Substitutions in a nanobody against a plant AMPK glycogen-binding domain

The target is an AMP-activated protein kinase glycogen-binding domain-containing protein from Mesangiospermae.

Target sequence: MAECVQVMGSFDGWTQGEEMSPEYSGDYARFSTILKLRPGRYEIKFLVDGEWQLSPELPTVGEGMMKNNLLVVE

Starting nanobody, numbered sequentially along the chain: QVQLAETGGGLVQPGGARTLSCAASESVSSIPRMGWYRQAPGKPRELVAEIFRNGITRYGDSLKGRFTISRDNAANTVNLQMNNLAPEDTALYYCNAVIYIYPQNLDYWGQGTQVTVSS

Predicted structure:
Amino acid sequence: MAECVQVMGSFDGWTQGEEMSPEYSGDYARFSTILKLRPGRYEIKFLVDGEWQLSPELPTVGEGMMKNNLLVVE
Amino acid sequence: QVQLAETGGGLVQPGGARTLSCAASESVSSIPRMGWYRQAPGKPRELVAEIFRNGITRYGDSLKGRFTISRDNAANTVNLQMNNLAPEDTALYYCNAVIYIYPQNLDYWGQGTQVTVSS
């Protein structure tokens, strides 16, 4: 079970990111945060206990180490 | 660049205690992850403890309860309190800092401080 999750992304130049808050239900945890972003196309990726990972719930763009999740803000 | 300097090593009697301290060249409150690792002769380096910027801590197997990691923002150090030391704890102890730099992390290491528990 993950304990420390951050979202990183193009929204701040891949520098600070945002810490995500867990919500526990039984043996599961769901992590969330609120990003206040202007409409546009963003690339994001997650640090799960310090390891770079993609979310399977979002589309991806790019390849290799530069493969990221796509976040489109309307 | 993060520079790290460990202090507090030395010879300890079995059952004894010792605090290791790691001074960092950058603010420890802003470093995403810092930790302590150890390496005994002939063995791979292993995680002892780590602390994340948000305060979450994690420990190597069977070390929680005996070892405690903490961050001291005023002294700008990350400390490892080791209790009930045994000969198997004899190792070179390294401080580590990890900076998250997309698309890969950067690890910085100190030179290490030796802890020797007499048998």

All structures and binding outcomes here are computational predictions, not measurements.

The first round combines I56V in CDR2 with P103F and N105S in CDR3, and is predicted to impair binding severely. In the starting nanobody, Ile56 rests against target Glu3 and Cys4, Pro103 lies on target Met65 and Met66, and Asn105 hydrogen bonds to target Trp52 and the Gly50 backbone. The variant cannot be placed reliably. Losing proline's rigidity or asparagine's reach could be responsible, but the effects are not separable. The starting sequence remains the working design.

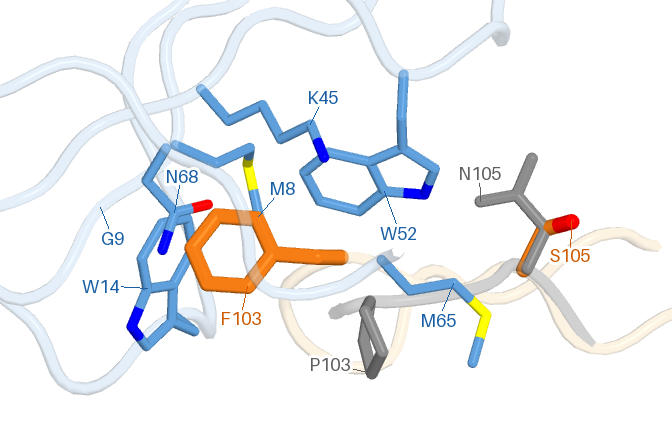
P103F and N105S near target Trp52 and Met65, with the variant laid onto the earlier pose, old side chains in gray, new ones in orange and target residues in blue. The close-ups each come from a single predicted structure, whose polar contacts are dashed; the text follows the consensus of the predictions, so the two can differ.

Next, R58K in CDR2 is predicted to be harmless, with no clear gain. Arg58 forms a salt bridge with target Asp49, and lysine keeps it while also pairing with target Glu3. Either positive side chain seems to suit this acidic patch. The substitution is not kept.

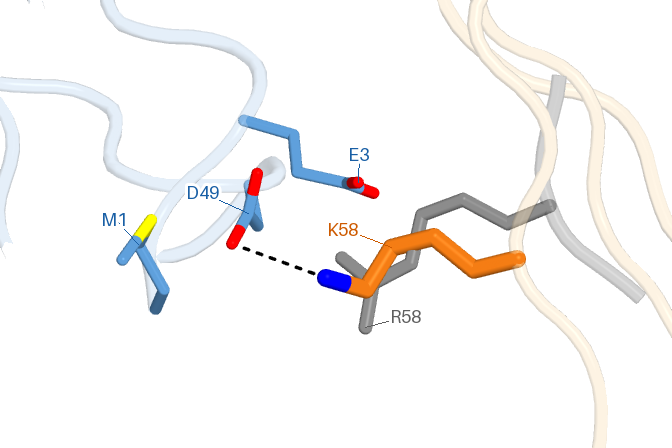
R58K beside target Glu3 and Asp49.

I101H, in CDR3, is predicted to improve binding. Ile101 only grazes target Trp52, whereas His101 hydrogen bonds to it through the binder's main chain. Elsewhere, binder Arg33 gains a salt bridge to target Glu51, and Ile56 loses touch with target Cys4. Since the new hydrogen bond does not use the imidazole, histidine may act by letting the loop settle differently. This becomes the working design.

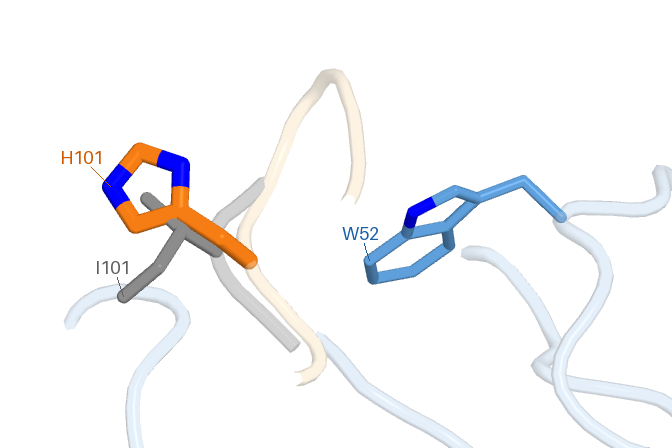
I101H next to target Trp52.

With R33T in CDR1 and Y100T and Q104L in CDR3, the nanobody is predicted to bind far worse. In the working design, Arg33 engages target Glu51 and the Asp49 backbone, Tyr100 covers target Leu47 and Gly50, and Gln104 leans on target Met65. No dependable complex emerges for the variant. Threonine is probably too short to replace either arginine or an aromatic ring, although no single substitution can be blamed. All are dropped.

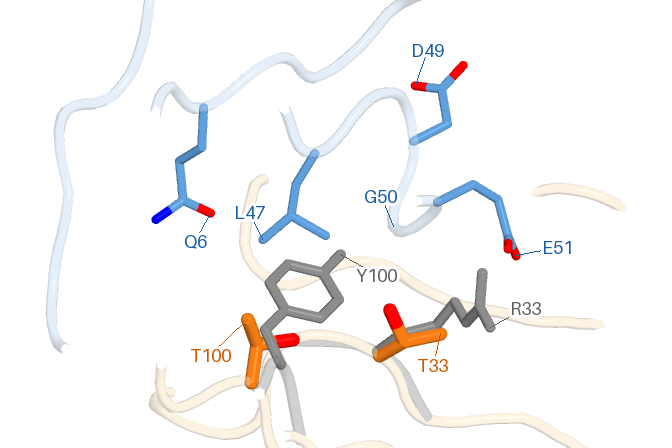
R33T and Y100T near target Leu47, Asp49, Gly50 and Glu51, with the variant laid onto the earlier pose.

The CDR3 pair Y102F and Q104V is predicted to be harmful. Phe102 still sits among target Trp14, Trp52, Met66 and Asn68, but without the tyrosine hydroxyl it loses the hydrogen bond to Asn68. Val104 only brushes target Met65 and Trp52, where glutamine made firmer contact with the methionine. The Arg33 salt bridge and His101 hydrogen bond also disappear from the binder's contacts. Either substitution could loosen the loop, and neither is retained.

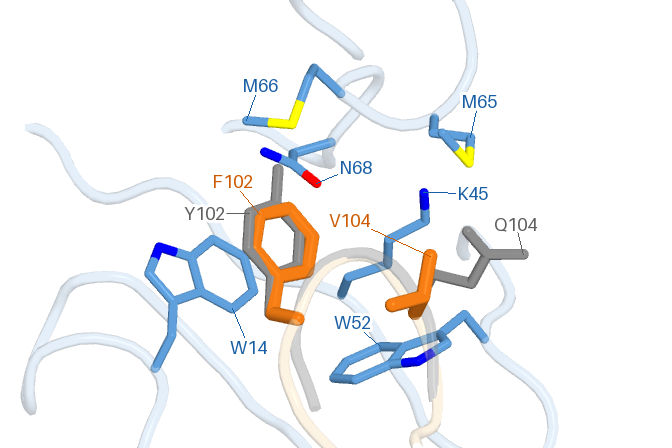
Y102F and Q104V among target Trp14, Trp52, Met65, Met66 and Asn68.

Changing CDR3 by H101F, Y102G and N105S is predicted to be very harmful. All of the original residues hydrogen bond to the target, His101 and Asn105 around target Trp52 and Tyr102 at target Asn68. Glycine also removes the ring that lies against the target's tryptophans and makes the loop more flexible. That plausibly contributes to the lack of a credible binding mode, though the other substitutions may too. The working design stands.

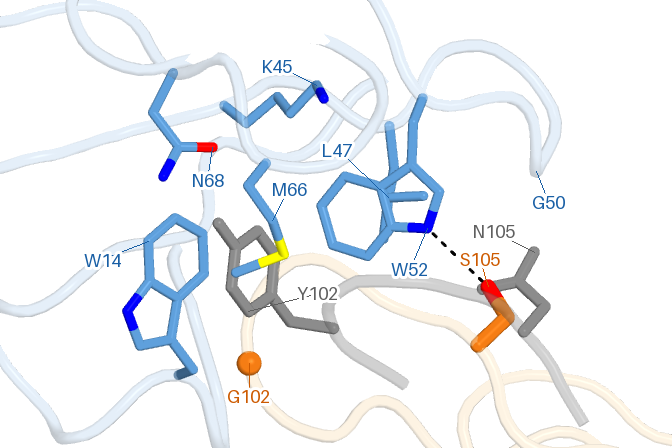
Y102G and N105S facing target Trp14, Gly50, Trp52 and Asn68.

I56A together with Y100W is predicted to bind better. Ala56 still touches target Glu3, so a large hydrophobic side chain seems unnecessary beside that acidic residue. Trp100 covers target Leu47 and Gly50 much as tyrosine did, while binder Arg33 loses its salt bridge to target Glu51. These contacts do not explain the gain or show which substitution supplies it. Both enter the working design.

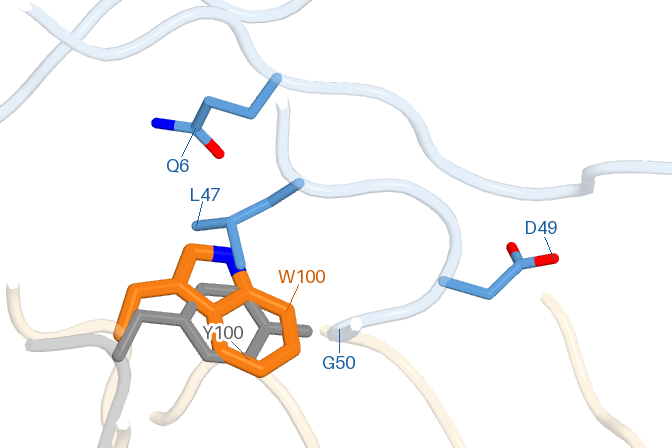
Y100W over target Leu47 and Gly50.

The following round, F52L in CDR2 with H101F, is predicted to impair binding sharply. Phe52 had rested against target Cys4 and Asp49, and His101 had made its main-chain bond to target Trp52. The variant's position on the target is uncertain. Leucine may fit poorly where a flat ring lay, or phenylalanine may disturb CDR3, but neither is tested alone. The pair is discarded.

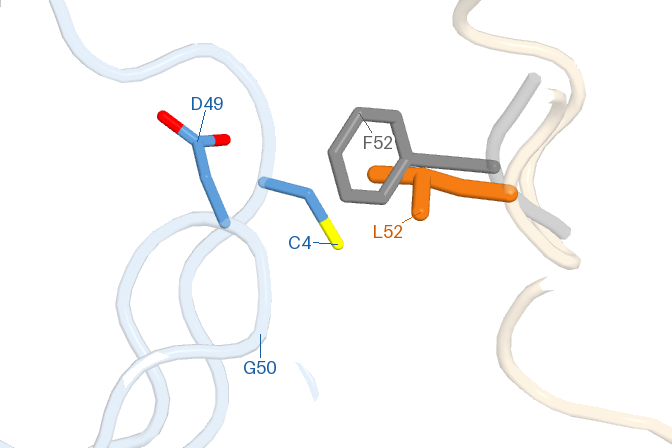
F52L near target Cys4, Asp49 and Gly50.

R33K, Q104R and the CDR3 substitution L106I are together predicted to leave binding about the same. Lys33 gives up arginine's hydrogen bond to the target Asp49 backbone and finds no lasting partner. Arg104 lies against target Met65 as glutamine did, and binder residue 106 makes no stable contact in either form. The Arg33 bond therefore looks dispensable here, unless the other changes offset its loss. Nothing is carried forward.

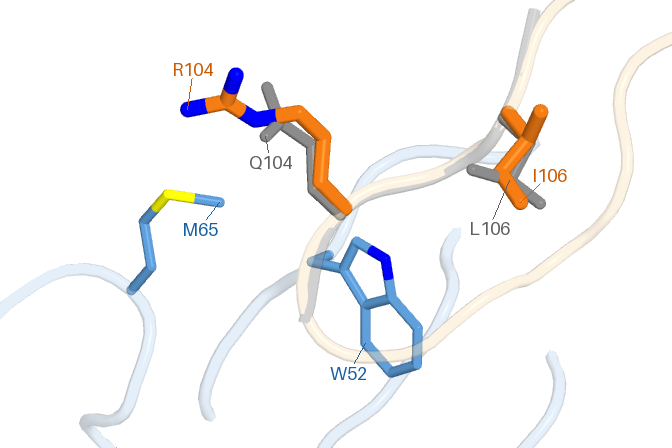
Q104R and L106I near target Trp52 and Met65.

R58N alone is predicted to bind worse. The salt bridge to target Asp49 goes, and the shorter, neutral asparagine only skims target Glu3. Given that lysine was tolerated, position 58 appears to need reach and positive charge more than arginine specifically. The working design keeps Arg58.

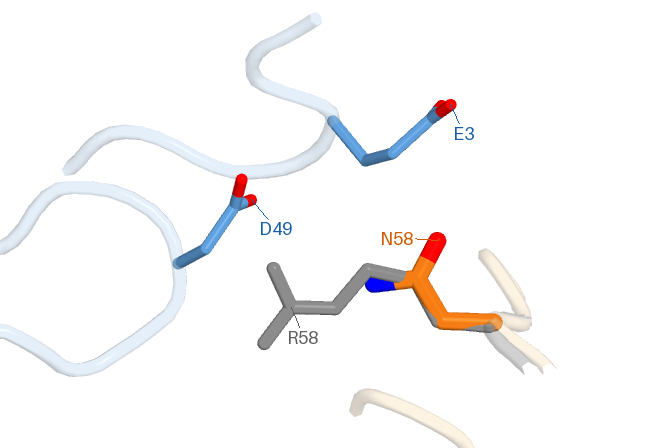
R58N beside target Glu3 and Asp49.

On its own, Q104R is predicted to be harmless but no improvement. Both side chains lie along target Met65, probably through their methylene groups, and the added charge finds no salt-bridge partner. Gln104 stays.

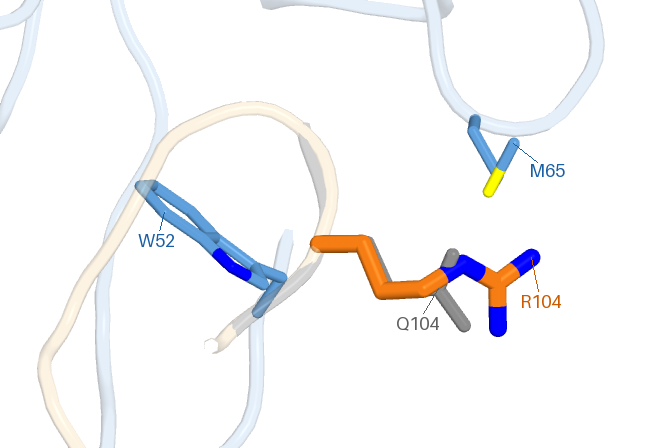
Q104R near target Met65 and Trp52.

Combining R58K, W100Y and Q104R is predicted to be helpful. Lys58 preserves the salt bridge to target Asp49 and adds contact with target Glu3. Tyr100 still covers target Leu47 and Gly50 and now hydrogen bonds to the Gly50 backbone, while Arg104 stays on target Met65. Binder Arg33 also regains its bridge to target Glu51. Because R58K and Q104R each made little difference alone, tyrosine is a tempting explanation, but the substitutions could be acting together. All three join the working design.

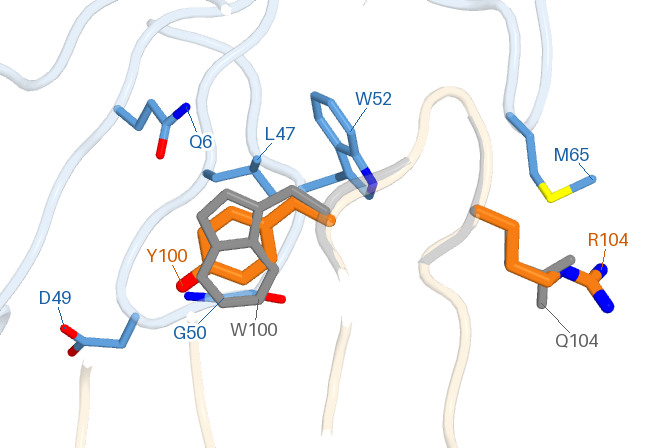
W100Y and Q104R near target Leu47, Gly50 and Met65.

A variant carrying R33Y, F52Y and Y102I is predicted to bind much worse. It removes the charge with which Arg33 paired with target Glu51, adds a hydroxyl to the ring beside target Cys4 and Asp49, and replaces Tyr102 with a branched aliphatic residue. Isoleucine can neither hydrogen bond to target Asn68 nor offer a flat face to the neighboring tryptophans. With no trustworthy model of the complex, that is only one possible cause. The variant is set aside.

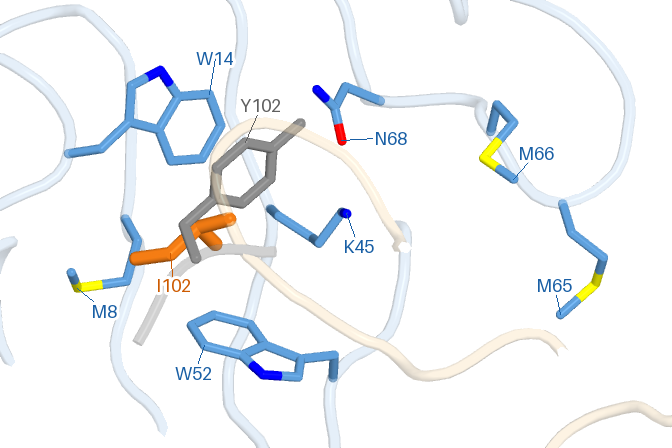
Y102I among target Trp14, Trp52, Met66 and Asn68.

The single substitution Y100R is predicted to be severely harmful. Tyr100 had covered target Leu47 and Gly50 and hydrogen bonded to the latter's backbone, and with arginine no convincing arrangement is found. Tyrosine and tryptophan both support a complex, so this largely nonpolar surface seems to prefer an aromatic ring to a flexible, charged chain. Tyr100 remains.

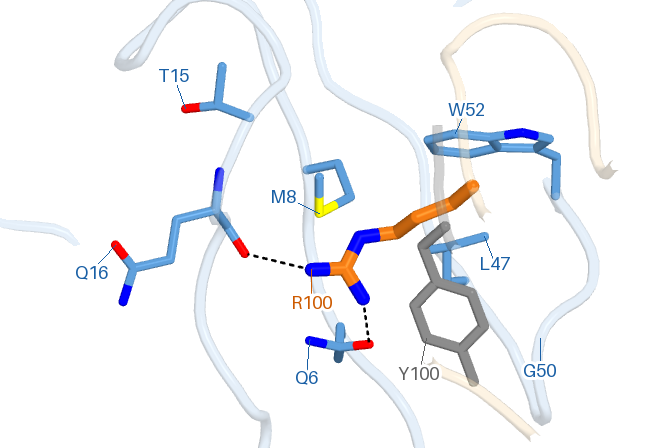
Y100R near target Gln6, Leu47 and Gly50.

F52Y and T57R in CDR2, along with R104Q, are predicted to improve binding. Tyr52 keeps phenylalanine's contacts with target Cys4 and Asp49, and Gln104 keeps the contact with target Met65. Arg57 just reaches target Glu3, where threonine had no steady partner. Binder Asn54 shifts from target Cys4 to Glu19, and Tyr100 loses its hydrogen bond to target Gly50. Extra positive charge near an acidic surface may help, as may the Asn54 contact, but the credit cannot be divided. This is the new working design.

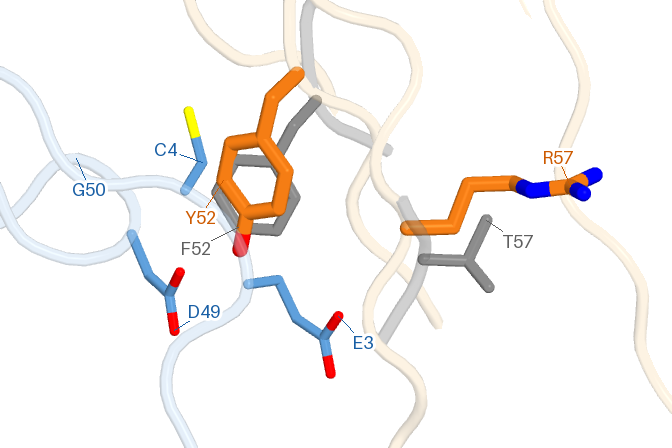
F52Y and T57R near target Glu3, Cys4 and Asp49.

Recasting CDR2 with Y52K, N54H and R57Y is predicted to impair binding greatly. Lys52 hydrogen bonds to the target Asp49 backbone but gives up the ring's packing against Cys4 and Asp49. His54 moves to target Cys4, abandoning asparagine's hydrogen bond to target Glu19, and Tyr57 has no lasting contact. Binder Ala56 and Lys58 stop packing against target Glu3, and Arg33 loses its bond to the Asp49 backbone. The whole patch appears to slip, and the substitutions are not adopted.

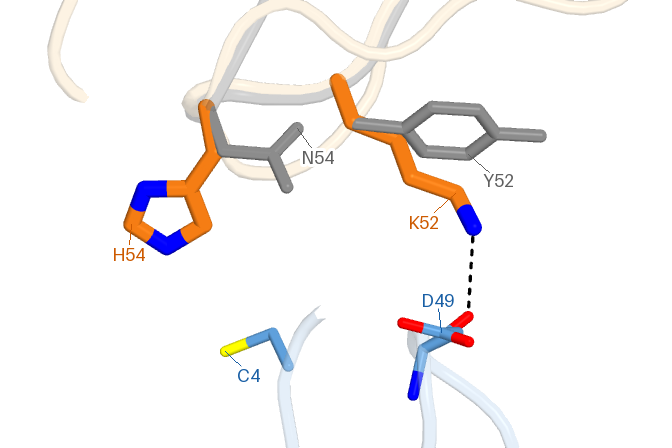
Y52K and N54H near target Cys4 and Asp49, with the old binder laid onto the new pose.

Y100W, now by itself, is predicted to bind worse. Tryptophan keeps tyrosine's contacts with target Gln6, Leu47 and Gly50 and extends to Cys4. Binder Asn54 also touches target Cys4, but Lys58 loses its packing against target Glu3. The bulkier ring may nudge CDR2 out of place, so a wider footprint need not mean a better fit. This hints that the earlier gain with Trp100 came from I56A, although the backgrounds differ. Tyr100 is retained.

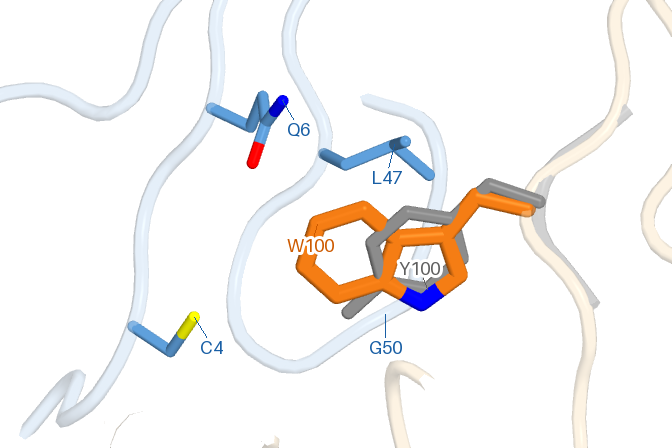
Y100W against target Cys4, Gln6, Leu47 and Gly50.

The best design overall is thus the working design from round 15, which carries F52Y, I56A, T57R, R58K and I101H. It is predicted to bind far better than the starting nanobody, with a confidently modelled interface.

Final sequence: QVQLAETGGGLVQPGGARTLSCAASESVSSIPRMGWYRQAPGKPRELVAEIYRNGARKYGDSLKGRFTISRDNAANTVNLQMNNLAPEDTALYYCNAVIYHYPQNLDYWGQGTQVTVSS

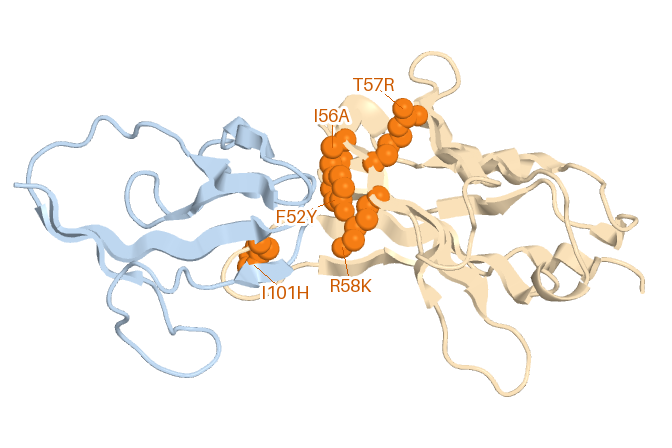
The whole final complex, with the target in pale blue, the binder in pale orange and side chains that differ from the start as orange spheres.

For this target, the predictions favor an aromatic CDR3 supported by positive charge in the other loops. Binder position 100 does best with tyrosine over target Gln6, Leu47 and Gly50, with tryptophan less favorable in the final background and arginine strongly disfavored. Tyr102 supplies both a ring for target Trp14, Trp52 and Met66 and a hydroxyl for Asn68. Histidine is preferred to isoleucine at binder position 101, and a long side chain at 104, glutamine or arginine, suits target Met65. Pro103 and Asn105 are worth preserving, though they were changed only in combinations.

Toward the target's acidic side, the predictions favor lysine or arginine at binder position 58 for target Asp49, and phenylalanine or tyrosine at 52 against target Cys4 and Asp49. Alanine suffices at 56, while Asn54 reaches target Glu19 and Arg33 reaches target Glu51, although that last bridge is not required for a predicted gain. The changes to avoid are a short, neutral residue at 58 and, with less certainty about each position, loss of the rings at 52, 100 or 102.